Client: The target is a bacterial DUF2442 domain-containing protein: MIEIISAKQISEYKIEIIFNDKTKGIVDLKNTIFTDSRNIFKELKDPNKFKKFKIEFDTLSWENGLDLAPEFLYDLLVNSDKSIKIK
The starting nanobody, numbered sequentially along its chain, is: QVQLQESGGGLVQAGGSLRLSCAASGSTSSIRYMGWYRQAPGKEREFVAGISSSGRTSYADSVKGRFTISRDNDTVYLQMNSLKPEDTAVYYCAARVLSPRYPPPPSRYWGQGTQVTVSS

Consultant: Every structure and binding outcome here is a prediction, with no measured affinity behind it.

Client: Were the binder to carry p.Tyr33Phe in CDR1 with p.Tyr102Phe and p.Pro103Val in CDR3, how would it fare?

Consultant: Likely on par with the parent, meaning the best design so far, which remains the starting sequence. That sequence has no reliable placement on the target. In the mutant, Phe33 rests on the target's Phe57 and Asp58, Phe102 on Arg38, and Val103 on Asp67 and Ala69, yet these contacts bring no clear gain.

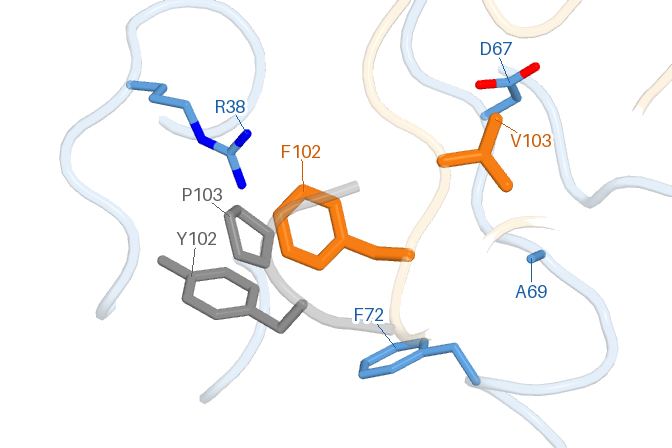
Mutations p.Tyr102Phe and p.Pro103Val near target Arg38, Asp67, Ala69 and Phe72, with the old binder overlaid on the new pose, old side chains gray, new ones orange and target residues blue. Only one of the repeated predictions is pictured each time, with dashes for its possible hydrogen bonds; the text counts only contacts that most of the models share.

Client: So if I introduce p.Tyr33Glu and, in CDR3, p.Arg108Tyr, does binding go down?

Consultant: Yes, it is predicted to drop, so we keep the parent. Neither design docks convincingly, leaving no contacts to explain it. Adding a negative charge and removing a positive one may suit this acid-rich target poorly.

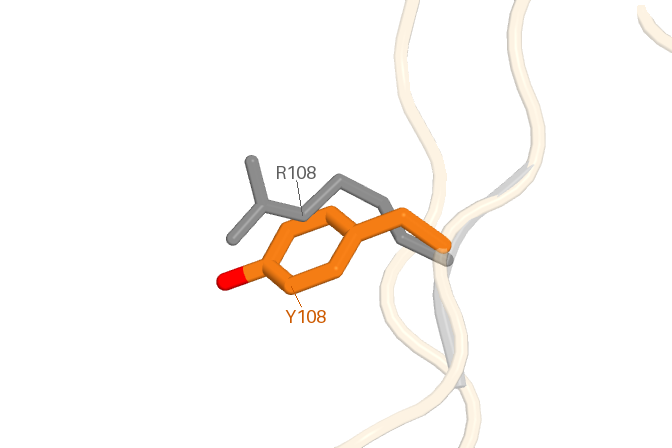
Mutation p.Arg108Tyr, with the old binder overlaid on the new pose and no target residue near enough to draw.

Client: Following p.Gly35Leu in CDR1 and p.Arg101Ile in CDR3, how does the binder compare?

Consultant: It is expected to bind comparably, and the parent stays. Both mutations add hydrophobic side chains, but the binder still finds no definite position.

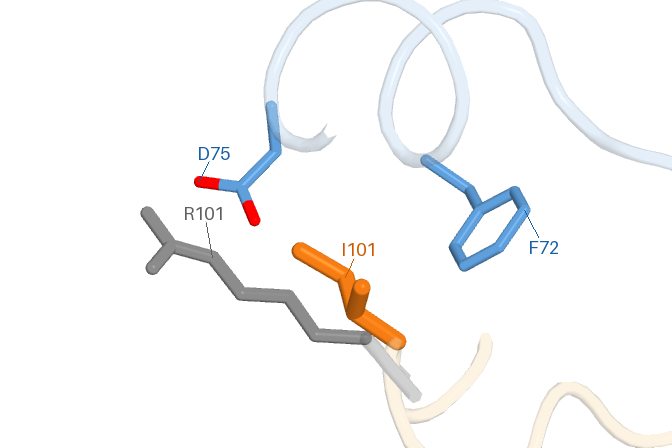
Mutation p.Arg101Ile with target Phe72 and Asp75.

Client: Does p.Tyr33Phe alone make the association less stable?

Consultant: No, predicted stability is about the same, so it isn't adopted. The ring loses only its hydroxyl, and the docking remains uncertain.

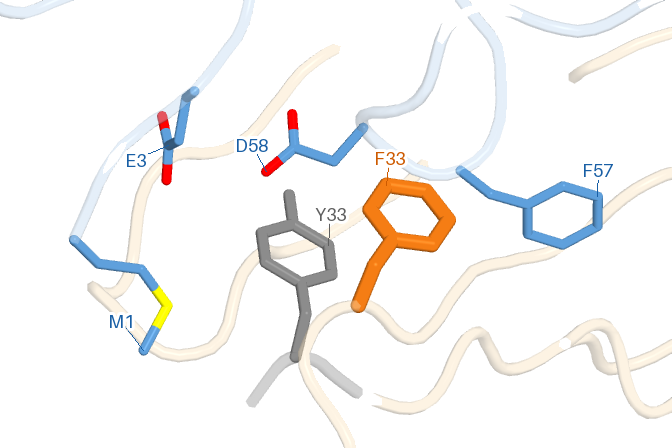
Mutation p.Tyr33Phe with target Met1, Glu3, Phe57 and Asp58.

Client: How would it fare with p.Ser52Asp in CDR2, plus p.Arg96Pro and p.Arg108Met in CDR3?

Consultant: Likely worse than the parent, which we retain. There is no trustworthy pose to interpret, though losing two arginines and gaining an aspartate again makes the binder more negative.

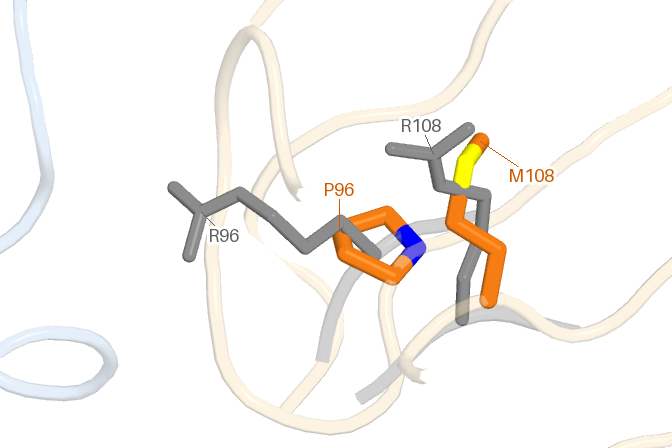
Mutations p.Arg96Pro and p.Arg108Met, with the old binder overlaid on the new pose and no target residue within drawing range.

Client: If I introduce p.Arg101Tyr, does binding go down?

Consultant: No, it is predicted to hold steady, and the parent is unchanged. An aromatic ring replaces this CDR3 charge without settling the binder onto the target.

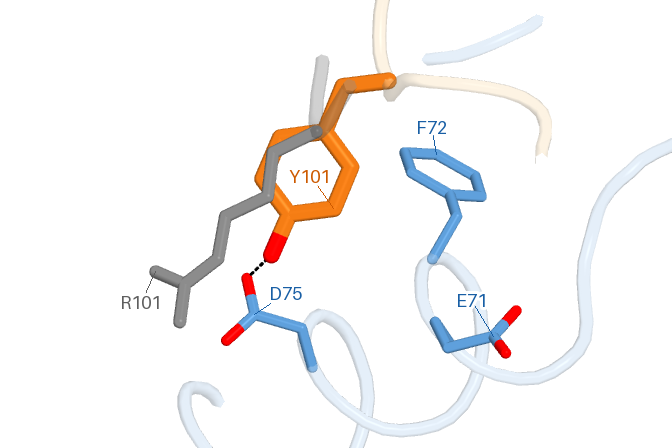
Mutation p.Arg101Tyr with target Glu71, Phe72 and Asp75.

Client: Following p.Ser99Asn, p.Arg101Ile and p.Pro105Ile, all in CDR3, how does it compare?

Consultant: Modelled binding is comparable, so none carries forward. A pose does emerge, with Ile105 against the target's hydrophobic Phe41 and Leu66. Ile101 only grazes target Arg38, however, and Asn99 finds no lasting partner.

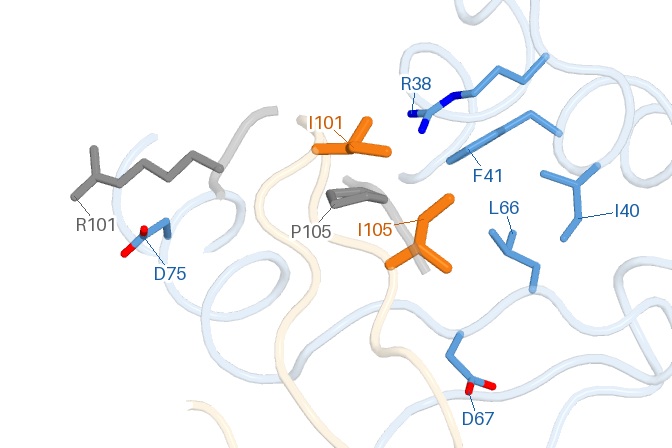
Mutations p.Pro105Ile and p.Arg101Ile with target Arg38, Ile40, Phe41, Leu66, Asp67 and Asp75.

Client: Does p.Pro106Ser in CDR3 make the association less stable?

Consultant: No, it is predicted to become far more stable, and this mutant becomes the parent. The binder now has a defined pose, although Ser106 only brushes Asp67 on a target strand. So light a contact hardly explains the gain. Serine may free a proline-rich loop to fit, and it supplies the backbone NH that proline lacks.

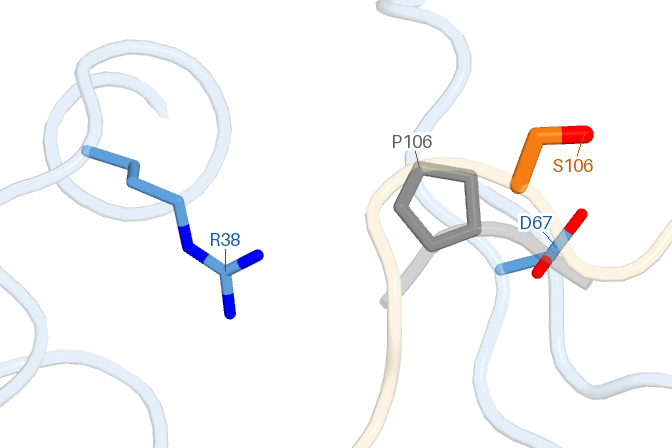
Mutation p.Pro106Ser with target Arg38 and Asp67.

Client: Were this parent to carry p.Ser53Pro in CDR2, with p.Pro103Asp and p.Pro105Met, how would it fare?

Consultant: Likely better, and all three carry forward. Ser53 scarcely reached target Met1, whereas Pro53 lies against Met1 and Glu3. Position 103 trades a backbone hydrogen bond to target Arg38 and packing on Phe72 for a salt bridge with Arg38. Pro105 only skimmed Arg38 and Asp67, while the longer Met105 nestles against Arg38, Phe41 and Leu66.

The binder's Ser52 and Ser54 also gain contacts with Glu3. Its Arg96 swaps a salt bridge with target Asp58 for a hydrogen bond to the Phe57 backbone, and its Phe47 leaves Glu56 and Phe57. Charge pairing and hydrophobic packing plausibly both help, but no single mutation can take the credit.

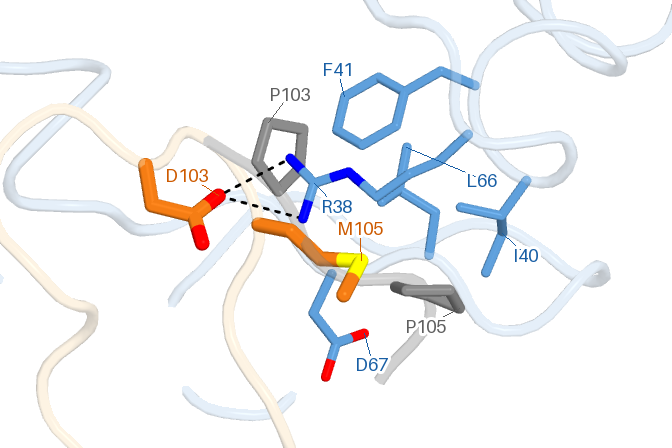
Mutations p.Pro105Met and p.Pro103Asp with target Arg38, Ile40, Phe41, Leu66 and Asp67, the old binder overlaid on the new pose.

Client: So if I introduce p.Tyr33Phe now, does binding go down?

Consultant: No, it is expected to hold steady, and we keep Tyr33. Either ring sits against Phe57 and Asp58 in a target loop, suggesting that the hydroxyl adds little.

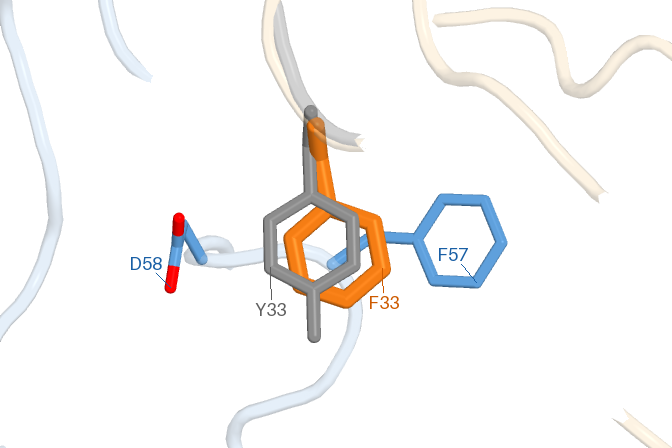
Mutation p.Tyr33Phe with target Phe57 and Asp58.

Client: Following p.Arg108Glu, how does the binder compare with the parent?

Consultant: It is predicted to bind far worse, so Arg108 stays. That arginine forms salt bridges with the target's Glu56 and Asp67, hydrogen-bonds to Ser61 and leans on Phe57. With glutamate, the binder no longer docks reliably, probably because attraction to two acids turns into repulsion. Both earlier mutants that replaced Arg108 also fared worse, though they carried other mutations.

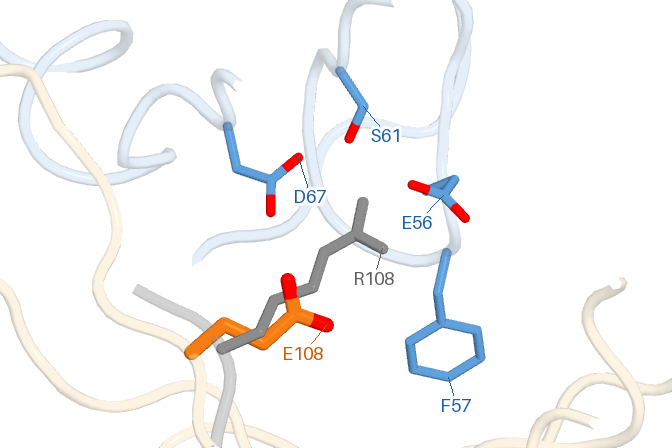
Mutation p.Arg108Glu with target Glu56, Phe57, Ser61 and Asp67.

Client: Do p.Ser52Met and p.Ser106Asn together make the association less stable?

Consultant: Yes, far less stable in the prediction, and both are dropped. Asn106 keeps what Ser106 makes in this parent: a backbone-to-backbone hydrogen bond with target Asp67 and packing against Asp67 and Ala69. Met52 touches Glu3, Phe57 and Asp58 but loses serine's hydrogen bond to Glu3, and the binder's Pro53 and Ser54 lose their hold on Glu3 too. Renewed contacts from binder Phe47 and Arg96 don't compensate. Bulk at 52 looks the likelier cause, though it isn't tested alone.

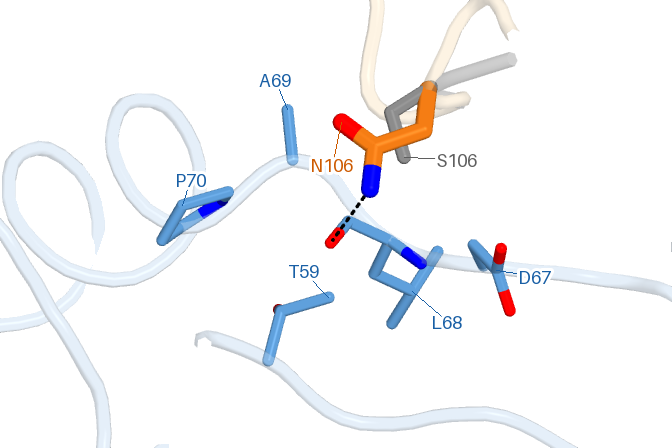
Mutation p.Ser106Asn with target Thr59, Asp67, Leu68, Ala69 and Pro70.

Client: How would it fare with p.Ala94Met and p.Arg96Thr, at the start of CDR3?

Consultant: Likely far worse, so the parent stands. Met94 contacts target Phe57, as alanine does. Arg96 hydrogen-bonds to the Phe57 backbone, lies along Phe57 and Pro70, and forms a salt bridge with Glu71 on a target helix, whereas the short Thr96 hardly reaches Phe57. The binder's Arg32 takes over Pro70 and Glu71, but its Tyr37 loses target Glu56. Losing arginine's reach and charge probably hurts, and methionine's bulk may too.

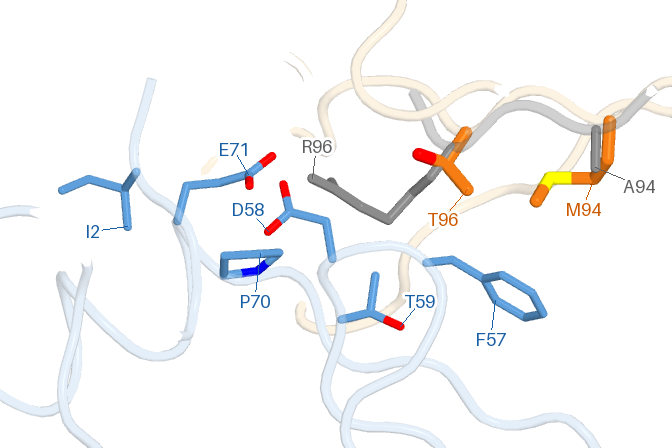
Mutations p.Arg96Thr and p.Ala94Met with target Ile2, Phe57, Asp58, Thr59, Pro70 and Glu71.

Client: If I introduce just p.Arg96Lys, does binding go down?

Consultant: Yes, predicted binding drops sharply, and Arg96 stays. Lysine still touches Phe57 but turns toward the target's Thr59 and Asp67, giving up Pro70, Glu71 and the backbone hydrogen bond. Binder Arg32 again fills in, while Arg108 loses target Phe57 and Ser61. Positive charge alone seems insufficient here: arginine's longer, flat-ended side chain can engage several partners at once.

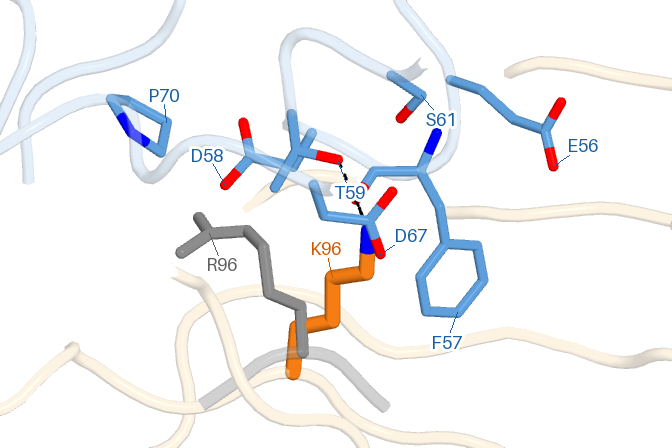
Mutation p.Arg96Lys with target Glu56, Phe57, Asp58, Thr59, Ser61, Asp67 and Pro70.

Client: Following p.Pro53Ser, p.Ser54Gly and p.Asp103Pro, how does it compare?

Consultant: It is expected to bind far worse, so we keep the parent. Ser53 and Gly54 only skim the target's N-terminus, losing proline's packing on Met1 and Glu3 and both of Ser54's hydrogen bonds to Glu3. Pro103 regains its backbone bond to target Arg38 and contact with Phe72, but forfeits the salt bridge. The binder's Tyr37, Ser52 and Arg56 lose contacts as well. Two patches loosen together, so the blame can't be divided.

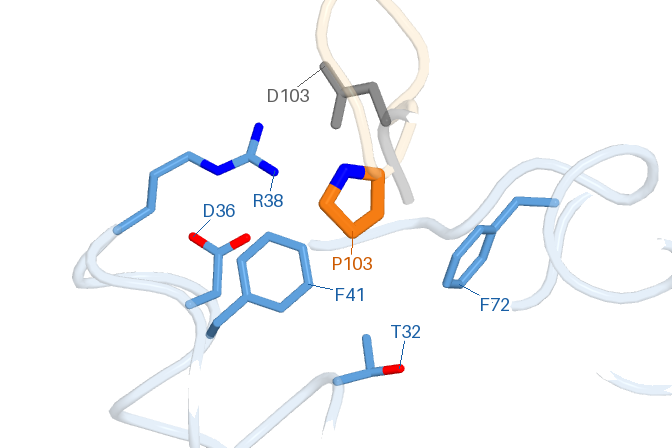
Mutation p.Asp103Pro with target Thr32, Asp36, Arg38, Phe41 and Phe72.

Client: Do p.Leu98Lys and p.Ser107Lys in CDR3 make the association less stable?

Consultant: No, it is predicted to become more stable, and this mutant is the new parent. Leu98 rested against target Glu71, which Lys98 only just reaches, and neither residue at 107 holds a steady contact. Elsewhere, binder Phe47 regains target Phe57. Binder Arg96 gains Thr59 and a salt bridge with Asp58 while losing its bond to the Phe57 backbone, and binder Arg56 lets go of Asp58. The lysines' own contacts don't explain the gain; longer-range attraction to an acidic surface might.

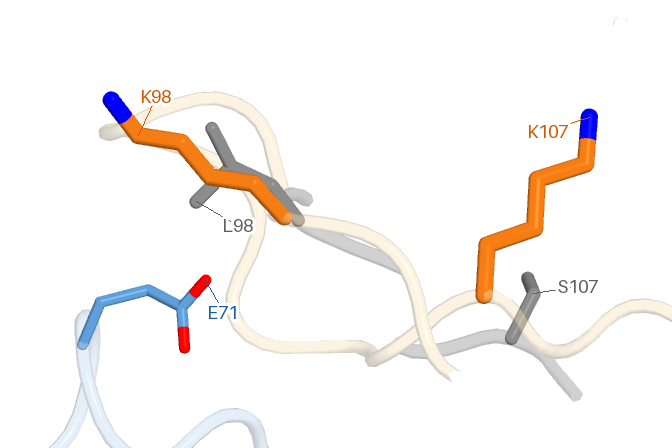
Mutations p.Leu98Lys and p.Ser107Lys with target Glu71.

Client: Were the binder to carry p.Tyr33Phe and p.Lys98Asp, how would it fare?

Consultant: Likely worse, so neither is kept. Phe33 preserves the packing on target Phe57 and Asp58, but Asp98 brings a negative charge close to Glu71. Binder Phe47 loses Phe57, and Arg96 trades its Asp58 salt bridge for the backbone bond. Since p.Tyr33Phe alone was neutral in earlier parents, the charge reversal is the likelier cause.

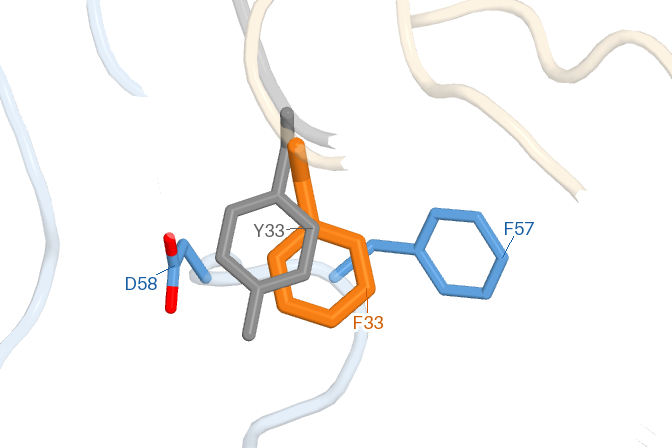
Mutation p.Tyr33Phe with target Phe57 and Asp58.

Client: And if I introduce p.Tyr33Phe, p.Lys98Asp and p.Ser99Arg together, does binding go down?

Consultant: Yes, it is predicted to drop, and the parent stays. Phe33 packs as before, while Asp98 now just grazes target Ala69 and Pro70. Ser99 lightly touched Ala69 and Glu71, but Arg99 ends up near the target's positive Arg38. Binder Arg96 loses its salt bridges with both Asp58 and Glu71. Where a positive charge sits therefore seems to matter.

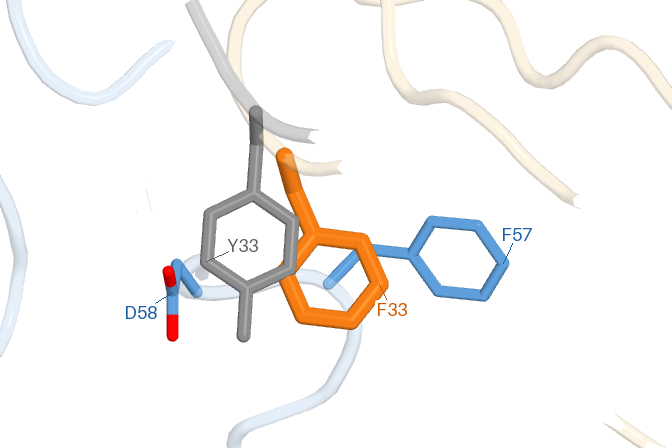
Mutation p.Tyr33Phe beside target Phe57 and Asp58.

Client: Which design comes out best overall?

Consultant: The one combining p.Ser53Pro, p.Leu98Lys, p.Pro103Asp, p.Pro105Met, p.Pro106Ser and p.Ser107Lys. It is predicted to bind far better than the start, with a confidently modelled interface: QVQLQESGGGLVQAGGSLRLSCAASGSTSSIRYMGWYRQAPGKEREFVAGISPSGRTSYADSVKGRFTISRDNDTVYLQMNSLKPEDTAVYYCAARVKSPRYDPMSKRYWGQGTQVTVSS

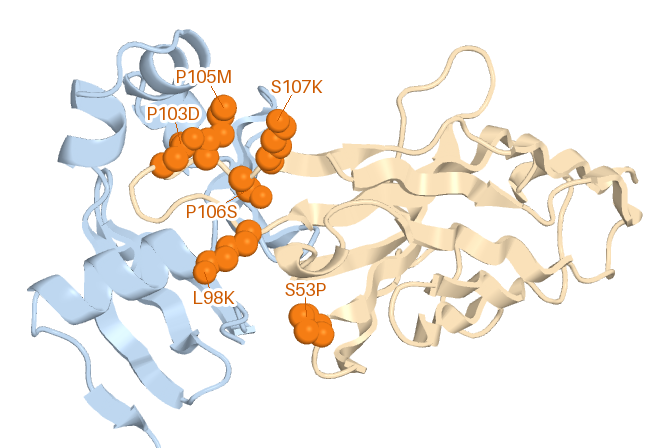
The final complex, with the target pale blue, the binder pale orange and side chains that differ from the start shown as orange spheres.

Client: What does this target want from a binder?

Consultant: The predictions favor arginine at binder positions 96 and 108. In the final design, Arg96 pairs with target Asp58 and Glu71, and Arg108 with Asp67. Both also flank target Phe57, together with the binder's Ala94, framework Tyr37 and Phe47, and an aromatic ring at 33, where tyrosine or phenylalanine serves.

Further along CDR3, they favor an acid at 103 facing target Arg38, and a hydrophobic side chain at 105 against Phe41 and Leu66, although these arrived together. Binder Pro104 fits against Thr32, Phe41 and Phe72, and its backbone bonds to that of Ala69. At 106, serine's backbone bonds to Asp67, and replacing proline there is the one large gain traced to a single mutation.

In CDR2, small polar Ser52 and Ser54, along with Arg56, hold target Glu3, while Pro53 covers Met1. Lysines at 98 and 107 are favored as a pair, despite little direct contact.

The predictions argue against proline at 106, an acid at 108 and even lysine at 96. With less certainty, since these came in combinations, they also disfavor bulk at 52, glycine at 54, an acid at 98 and arginine at 99, near the target's own Arg38.